Edits to an antibody Fv against a HicB family protein from Eubacterium

Target, which may be one domain of the protein: MDNTEKLTYAYPAVFTLKSEDNITFGFPDLGVEDIPIKAADLPRAFDIAAEVLGRWINECFILEKPLPEPTTLENLNLTPDQKGLWIEIIEA

Starting Fv, with heavy (H:) and light (L:) chains each numbered sequentially: VH: EVQLLESGGGLEQPGGSLRLSCVVSGFTISDGPMNWVRQAPGKGLEWVAIIQRKSGEKYHADSVKGRFTISRDDSKNTLFLQMNNLRAEDTAVYYCTTLRLDDPGILLSFWGQGTLVTVSS VL: DIVMTQSPLSLPVSPGEPASISCRSTQSLNPLSRSTLDWYLQKPGQSPQLLIYLVFMRASGVPDRFSGSGSGTYFTLKISRVEAEDFGVYYCVQKTRNSITFGQGTKLEIK

Predicted starting complex, target first:
Amino acid sequence: MDNTEKLTYAYPAVFTLKSEDNITFGFPDLGVEDIPIKAADLPRAFDIAAEVLGRWINECFILEKPLPEPTTLENLNLTPDQKGLWIEIIEA
Amino acid sequence: EVQLLESGGGLEQPGGSLRLSCVVSGFTISDGPMNWVRQAPGKGLEWVAIIQRKSGEKYHADSVKGRFTISRDDSKNTLFLQMNNLRAEDTAVYYCTTLRLDDPGILLSFWGQGTLVTVSS
Amino acid sequence: DIVMTQSPLSLPVSPGEPASISCRSTQSLNPLSRSTLDWYLQKPGQSPQLLIYLVFMRASGVPDRFSGSGSGTYFTLKISRVEAEDFGVYYCVQKTRNSITFGQGTKLEIK
């Protein structure tokens, strides 16, 4: 029974830099892709991705969708224009 | 192509009963939660009931609890709303809707055209 | 019970003008709160259609002039330049696995 500990959720995000005007990210394990992010917001990229992750996990709970096992960063099949970032969110 | 087709609306007296049906094509009804949402003439949207995708758990708005029952028949890909002890305030267009997010990259919400229920003496 | 309160209830605008609609909830709708906030548009004579889901995600086919934002108990839908097809009633919607609550609606109408 883990009712006293906060749950941690973590998944790799994949950022794709197609151009300065076309930067997107997604979470491959969750099937989330092509979420746009502005270049001006890149300094907050971790916080933005964490919010998206948390809201997508909310939707999984609402829909009774099981959460998949996260892929490790080293097992991502990244293209040269992609970067992987480990995103963690902790239940408040 | 996804279609949700409601039927079974009509005129009833207070205290009467109606059964609404929603025949779904283009997606399997048990793959997402299914909802009834109603809209009284000239008014806003009001959620009525949900049936969950896998658990089949049913939840109803307080305004209809004990009088209305949501159900589904997976073999016919059909959602139902059994409406008992009807009241004048139940007069509305009733929509069948997923409200559900599907898999990424697919349409995320489907709504029927609605069926009118009128409750008057 | 969660109450969703929209403001304004009526918003007259001319095509080409921006529009902003707010929605307040009586409970916080944070990430991992097991709740979501969506926006729907109901055009005259039509069924409602999903516009924004999960606070800020545009549904398929929704133009980028629509944007959603917010956190906690306060959320906003913005239209950068209103087009003729945008008129209708906008609803914010809170969802959990066992309860859905609509705001009262905001009628976007021609000034």
């Amino acid at each position: 029974m883990d009712n006293t500990e906060k749950l941690t959720y973590a998944y790799p995000a994949v950022f794709t830099l197609k151009s300065e005007d076309n930067i997107t990210f997604g979470f491959p394990d969750l099937g989330v892709e092509d979420i746009p992010i502005k270049a001006a917001d890149l300094p907050r990229a971790f916080d933005i991705a964490a919010e998206v992750l948390g809201r997508w996990i909310n939707e999984c709970f609402i829909l009774e969708k099981p959460l998949p096992e996260p892929t490790t960063l080293e097992n991502l099949n990244l293209t040269p224009d992609q970067k992987g970032l480990w995103i963690e969110i902790i239940e408040a | 192509e996804v279609q949700l087709l409601e039927s079974g609306g009509g005129l009833e007296q207070p205290g009467g009963s109606l059964r609404l049906s929603c025949v779904v094509s283009g997606f399997t009804i048990s793959d997402g939660p299914m909802n009834w949402v109603r809209q009284a003439p000239g008014k806003g949207l009001e959620w009525v009931a949900i049936i969950q995708r896998k658990s089949g758990e049913k939840y109803h708005a307080d305004s209809v609890k004990g009088r209305f029952t949501i159900s589904r028949d997976d073999s016919k890909n059909t959602l139902f709303l059994q409406m008992n002890n009807l009241r004048a305030e139940d007069t509305a267009v009733y929509y069948c809707t997923t409200l559900r997010l599907d898999d990424p990259g697919i349409l995320l919400s489907f709504w029927g055209q609605g069926t009118l229920v009128t409750v008057s003496s | 019970d969660i109450v969703m309160t929209q403001s304004p209830l009526s918003l007259p605008v001319s095509p080409g003008e921006p529009a902003s609609i707010s929605c307040r909830s009586t409970q916080s709708l944070n990430p991992l709160s097991r709740s979501t906030l969506d926006w729907y548009l109901q055009k005259p004579g039509q069924s409602p259609q999903l516009l924004i889901y999960l606070v800020f995600m545009r549904a398929s086919g929704v133009p980028d002039r629509f944007s959603g934002s917010g956190s906690g108990t306060y959320f906003t839908l913005k239209i950068s330049r209103v087009e003729a097809e945008d008129f209708g009633v906008y609803y914010c919607v809170q969802k959990t696995r066992n309860s859905i609550t609509f705001g009262q609606g905001t009628k976007l109408e021609i000034k």

Nothing was measured at the bench; all structures and all effects on binding are computed predictions.

The first variant, H:S55R + L:Y53L, scored below the starting design. H:S55 had hydrogen-bonded to target E64 through both backbone and side chain. Arginine substituted a salt bridge, while neighbouring H:Q52 and H:K54 lost contacts with E64. The leucine failed to maintain the packing of L:Y53 against target W56. One new charge pair apparently could not offset these losses, and the start remained the working design.

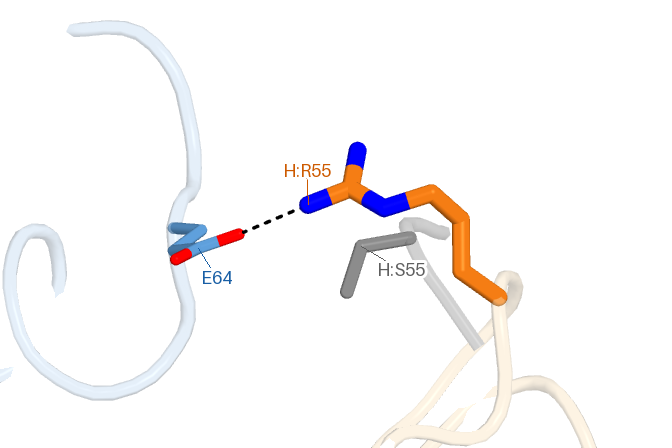
H:S55R beside target E64, with the old side chain gray, the new one orange and target residues blue. Here and below, any dashes link polar atoms that lie close in one sampled model; the description keeps to bonds found in a majority of the models.

H:Q52K + L:S33T was predicted to impair binding severely. The glutamine had rested against target E64, and the serine's backbone had hydrogen-bonded to target N58. The variant could not be placed on the target with confidence, so there were no new contacts to explain the result.

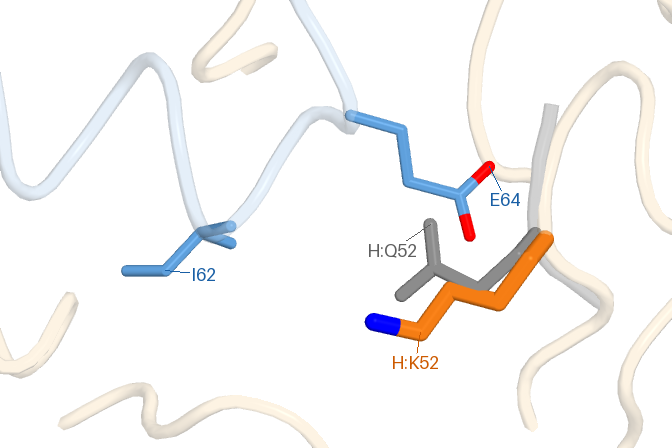
H:Q52K near target I62 and E64, with the variant laid onto the earlier pose.

With L:P31R + L:V55I, the modelled interaction got weaker. The proline had lain against E51, G54 and R55 of the target helix. Arginine kept G54 and reached I89 but left the other two, and L:L29 lost its backbone hydrogen bond to R55. Isoleucine packed on R55 as valine had. A compact ring probably suits this helix face better than a long, charged chain.

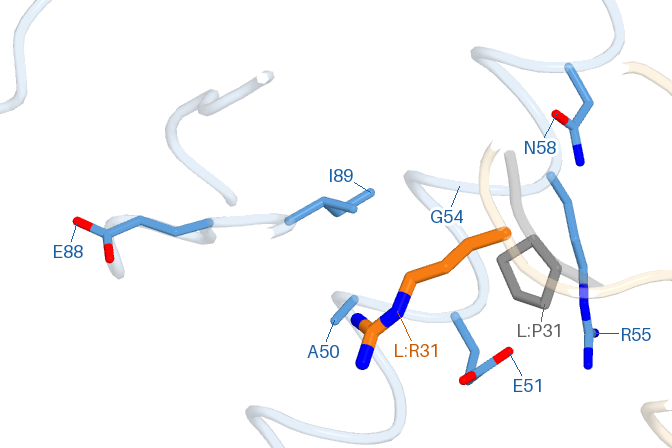
L:P31R among target residues including E51, G54, R55 and I89.

H:D103E + L:K95R scored above the start and became the working design. Neither acid at H:103 held a steady contact. At L:95, arginine preserved lysine's salt bridge to target E59 and added packing on I62, while L:R34 gained a salt bridge to target E91. Arginine's longer reach and flat guanidinium group offer a plausible explanation, though neither edit was tested alone.

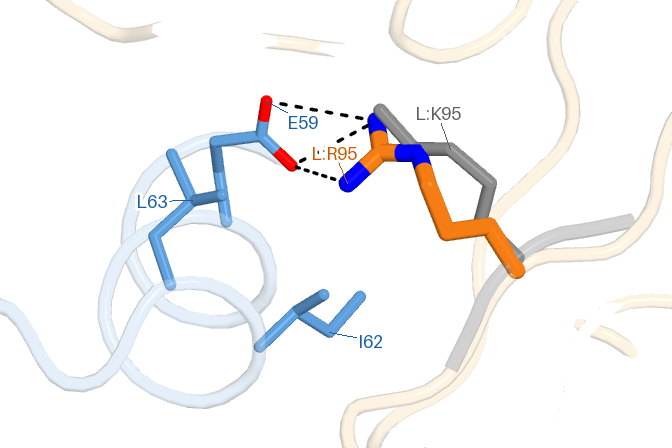
L:K95R with target E59, I62 and L63.

L:V55L + L:R95L was a far poorer predicted binder. Packing on target R55 survived at L:55, but leucine at L:95 could not pair with E59 and only grazed I62. H:R100 also lost its packing on E59. Leaving that carboxylate without its light-chain partner was the likeliest cost.

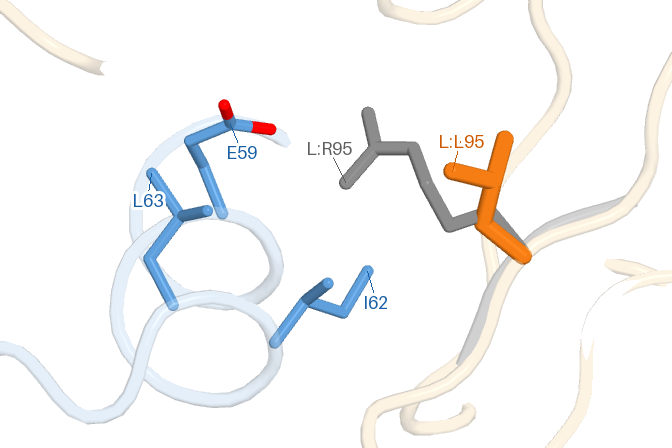
L:R95L with target E59, I62 and L63.

The pair L:L29E + L:R34K was predicted to be neutral and was not kept. Glutamate exchanged a backbone hydrogen bond to target R55 for packing and a salt bridge. Lysine reproduced the arginine's backbone bond to N58, packing on F61 and salt bridge to E91, suggesting that either base can serve at L:34.

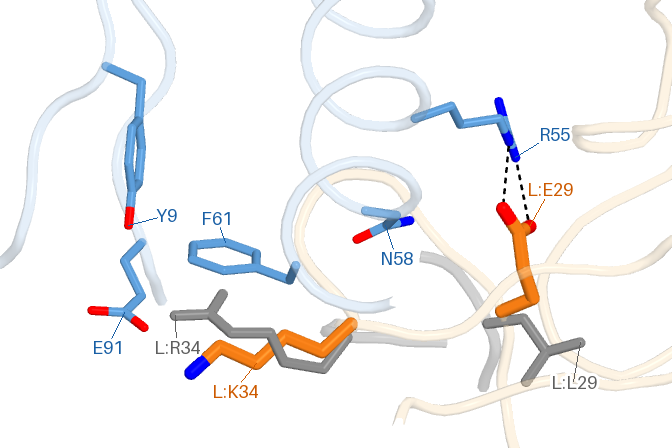
L:R34K and L:L29E near target R55, N58, F61 and E91.

L:F56S + L:R97L scored about level with the working design, which stayed in place. Serine traded aromatic packing on target V52 and R55 for a hydrogen bond to R55. Leucine gave up the salt bridge to E64 but packed on both I62 and E64. Each lost contact had a replacement, which may explain the tolerance.

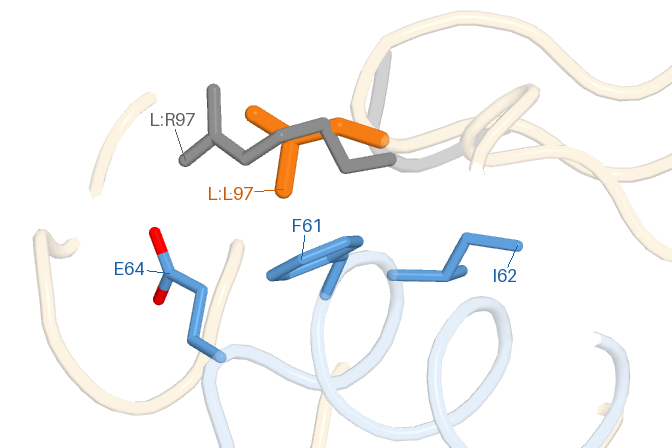
L:R97L with target F61, I62 and E64.

For L:R95F + L:T96A, the modelled interaction was much weaker. Phenylalanine still packed on target I62 but could not form the salt bridge to E59, and H:R100 again lost its packing there. Both residues at L:96 only brushed I62. Hydrophobic contact at L:95 seemed no substitute for charge.

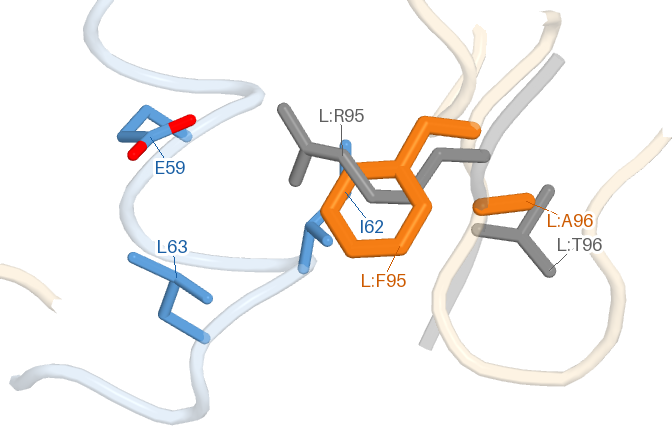
L:R95F and L:T96A near target E59, I62 and L63.

H:D102V + L:L29R was predicted to be strongly deleterious. The aspartate had packed on target L63 and K65 and formed a salt bridge with K65, while the leucine's backbone had bonded to R55. Neither replacement held a steady contact, the pose shifted, and H:R100 lost its salt bridge to E59. Removing an acid beside K65 and adding a base near R55 could both have contributed.

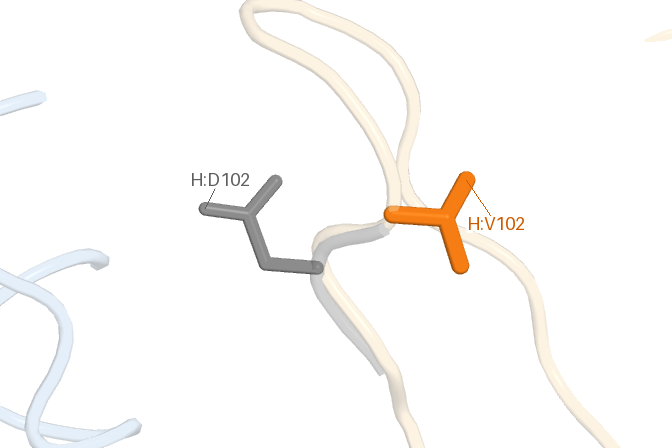
H:D102V, with the old binder laid onto the new pose and no target residue close enough to draw.

L:S33T + L:V55A left predicted binding essentially unchanged and was set aside. Threonine retained the backbone hydrogen bond to target N58, and alanine kept only a trace of valine's packing on R55. The tolerance of L:S33T here casts suspicion on H:Q52K in the second variant, although the backgrounds differed.

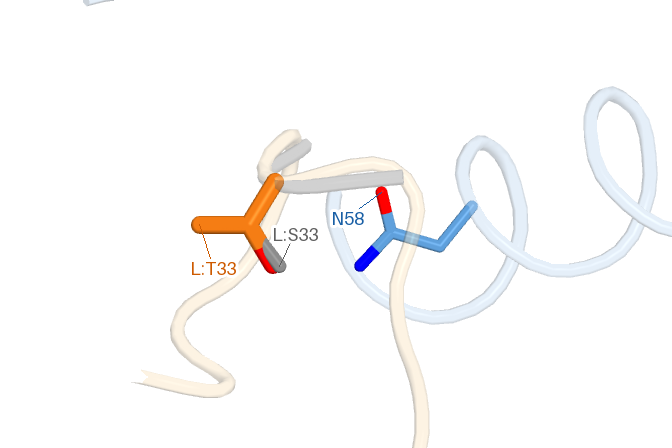
L:S33T beside target N58.

L:P31D + L:L32S scored below the working design. Aspartate kept only G54 of the proline's three target partners. L:L32 had nestled among Y9, G54, I57, I89 and E91, with its backbone bonded to N58, whereas serine merely skimmed A92. Small polar side chains probably could not cover this partly hydrophobic patch between helix and strands.

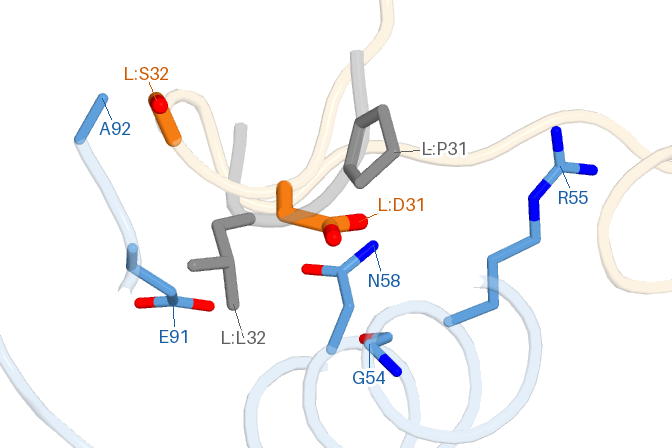
L:L32S and L:P31D near target G54, R55, N58, E91 and A92, with the old binder laid onto the new pose.

The effect of L:S35N + L:T36V was predicted to be neutral, so the working design stood. Asparagine preserved the backbone bond to target N58. Valine, similar in shape to threonine, stayed on I62 and added packing on N58. H:R100 lost its salt bridge to E59 without an evident net penalty.

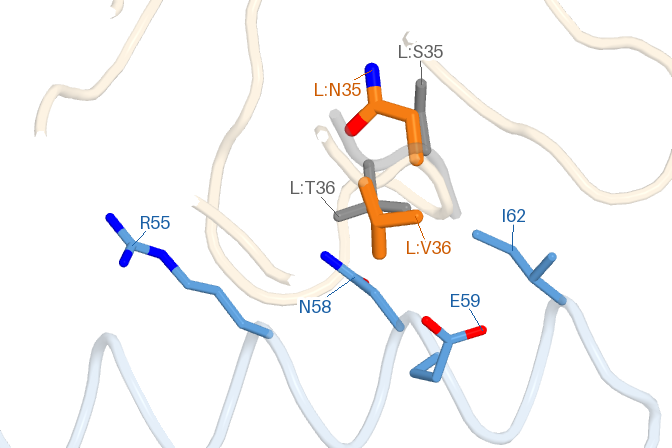
L:T36V and L:S35N with target R55, N58, E59 and I62.

H:S55E + L:S35T made little difference to the modelled interaction and was not adopted. Glutamate lost the serine's hydrogen bonds to target E64, as might be expected between two acids, while threonine maintained the backbone bond to N58. New contacts from H:L101 to K65 and from the H:G105 backbone to target L30 may have compensated.

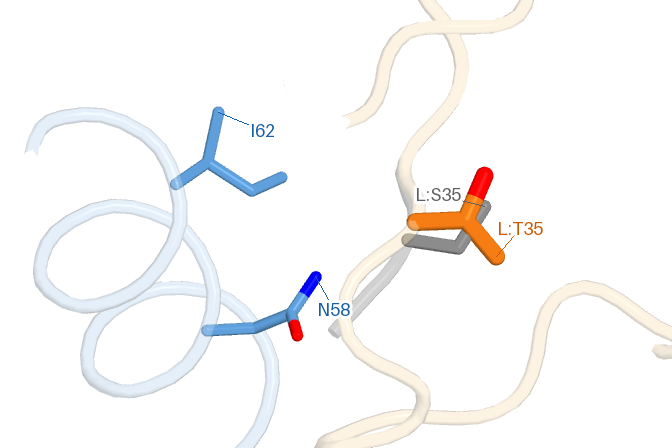
L:S35T with target N58 and I62.

L:S35A + L:T36P was a poorer predicted binder. The backbone bond from L:35 moved from target N58 to R55, and proline packed on E59 as well as I62. L:R34 gained a salt bridge to E51 but came close to the like-charged R55, and both L:L29 and L:P31 lost contacts. Proline's restricted backbone may have reshaped the loop, though alanine's share is unknown.

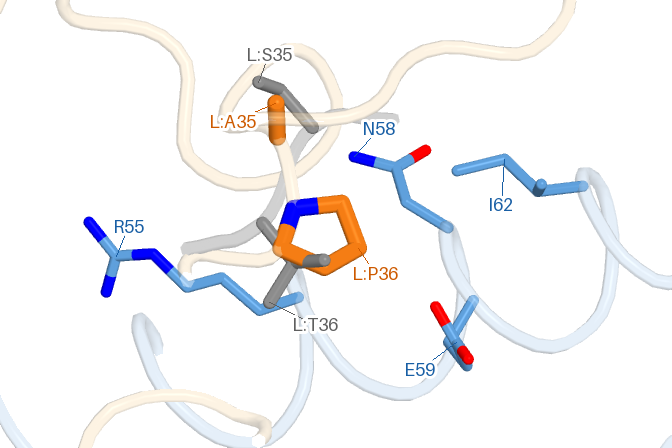
L:T36P and L:S35A near target R55, N58, E59 and I62, with the old binder laid onto the new pose.

H:D102E + L:L32I was predicted to impair binding. Glutamate carried the same charge as aspartate yet lost the contacts with target L63 and K65. Isoleucine left the leucine's patch around Y9, I57 and I89 and only brushed A92. Length and branching therefore seemed to matter at one or both positions.

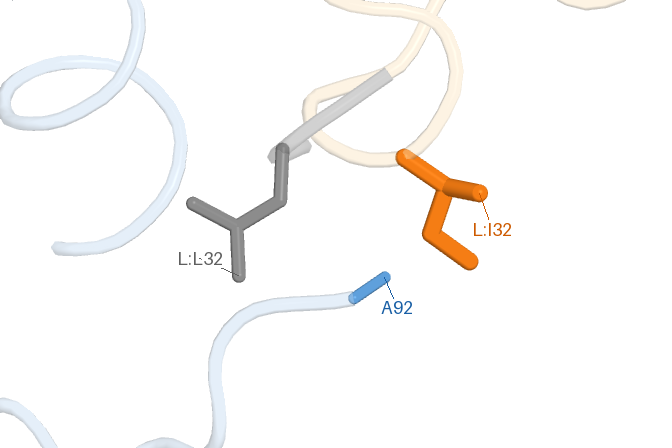
L:L32I near target A92, with the old binder laid onto the new pose.

With H:L107V + L:N30D, the modelled interaction got stronger, and this variant became the working design. Valine packed on target W56, where leucine had made no steady contact. L:30 went from lightly touching R55 and N58 to lightly touching R55 alone. H:R53 gained a hydrogen bond to the E64 backbone and H:L101 packed on L63, although H:R100 left E59. Packing on the tryptophan or an acid near R55 could each have helped.

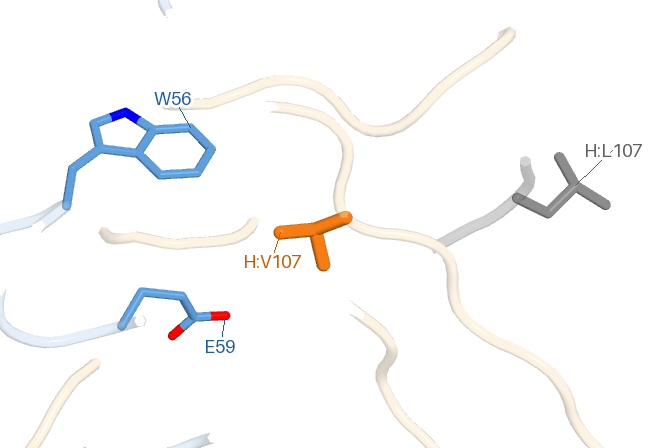
H:L107V with target W56 and E59, with the old binder laid onto the new pose.

L:F56P + L:R95F scored far below the new working design. Proline retained little of the phenylalanine's packing on target V52 and R55. At L:95, the salt bridge to E59 vanished and the ring scarcely reached I62. Backbone bonds gained to N58 did not rescue the variant. Every uncharged replacement at L:95 had now accompanied a large predicted loss, each with a different companion edit.

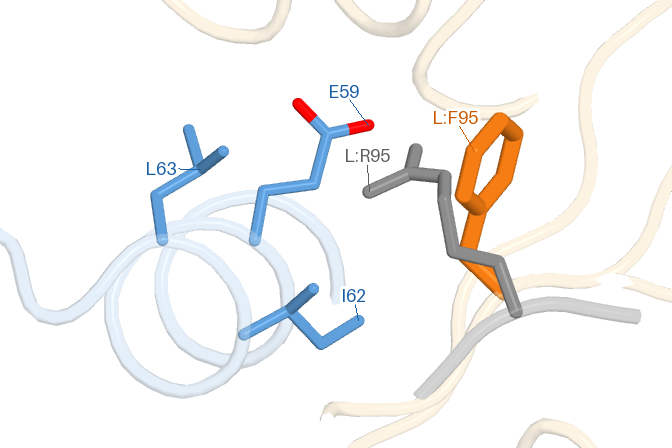
L:R95F with target E59, I62 and L63.

H:P104S + L:D30N was predicted to be deleterious. Slight contact at H:104 shifted from target L30 and G31 to G31 and V32, and the restored asparagine grazed R55 as aspartate had. Nearby, H:G105 lost its backbone bond to target L30, and H:L101 lost contacts with L63 and K65. Proline may have held the heavy-chain loop in shape, but the lost acid could also have mattered.

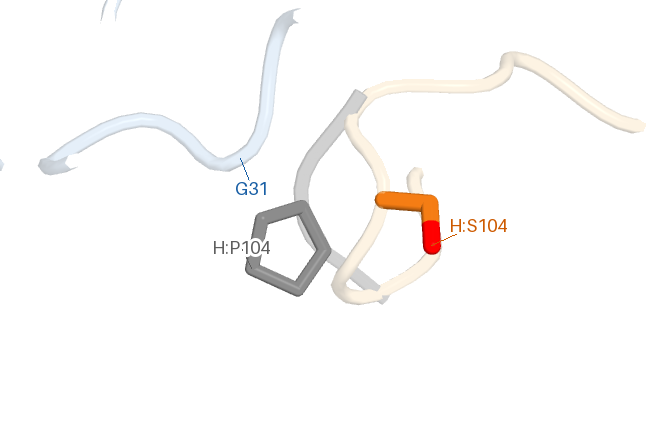
H:P104S near target G31, with the old binder laid onto the new pose.

The best design overall carried H:D103E + H:L107V + L:N30D + L:K95R. It was a far better predicted binder than the start, with a confidently modelled interface.

Final sequence: VH: EVQLLESGGGLEQPGGSLRLSCVVSGFTISDGPMNWVRQAPGKGLEWVAIIQRKSGEKYHADSVKGRFTISRDDSKNTLFLQMNNLRAEDTAVYYCTTLRLDEPGIVLSFWGQGTLVTVSS VL: DIVMTQSPLSLPVSPGEPASISCRSTQSLDPLSRSTLDWYLQKPGQSPQLLIYLVFMRASGVPDRFSGSGSGTYFTLKISRVEAEDFGVYYCVQRTRNSITFGQGTKLEIK

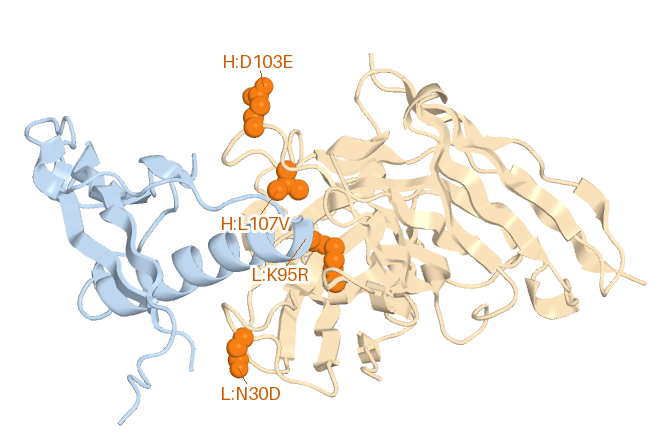
The final complex, with the target pale blue, the binder pale orange and side chains that differ from the start as orange spheres.

The predictions favor a binder that follows the target helix from E51 to L63 and holds the adjoining E64 and K65. The clearest preference is for a positive charge at L:95 facing E59, with arginine in the best design and hydrophobic replacements to be avoided. The other charged partners favored are an aspartate at H:102 for K65 and either base at L:34 for E91. Around E64, the best design uses packing and hydrogen bonds from H:Q52 through H:S55; added positive charge there came with poorer predictions.

Shape appears to matter along the helix. The predictions favor a compact proline at L:31 against G54, a leucine at L:32 among Y9, I57 and I89, and L:Y53 and H:V107 against W56. They also favor keeping the backbone bonds from L:34 and L:35 to N58, retaining proline at H:104, and avoiding proline at L:36 and arginine at L:29. Positions L:33, L:35, L:55 and L:97 accepted substitutions in at least one neutral variant. Because all edits came in pairs, each preference for a single residue remains an inference.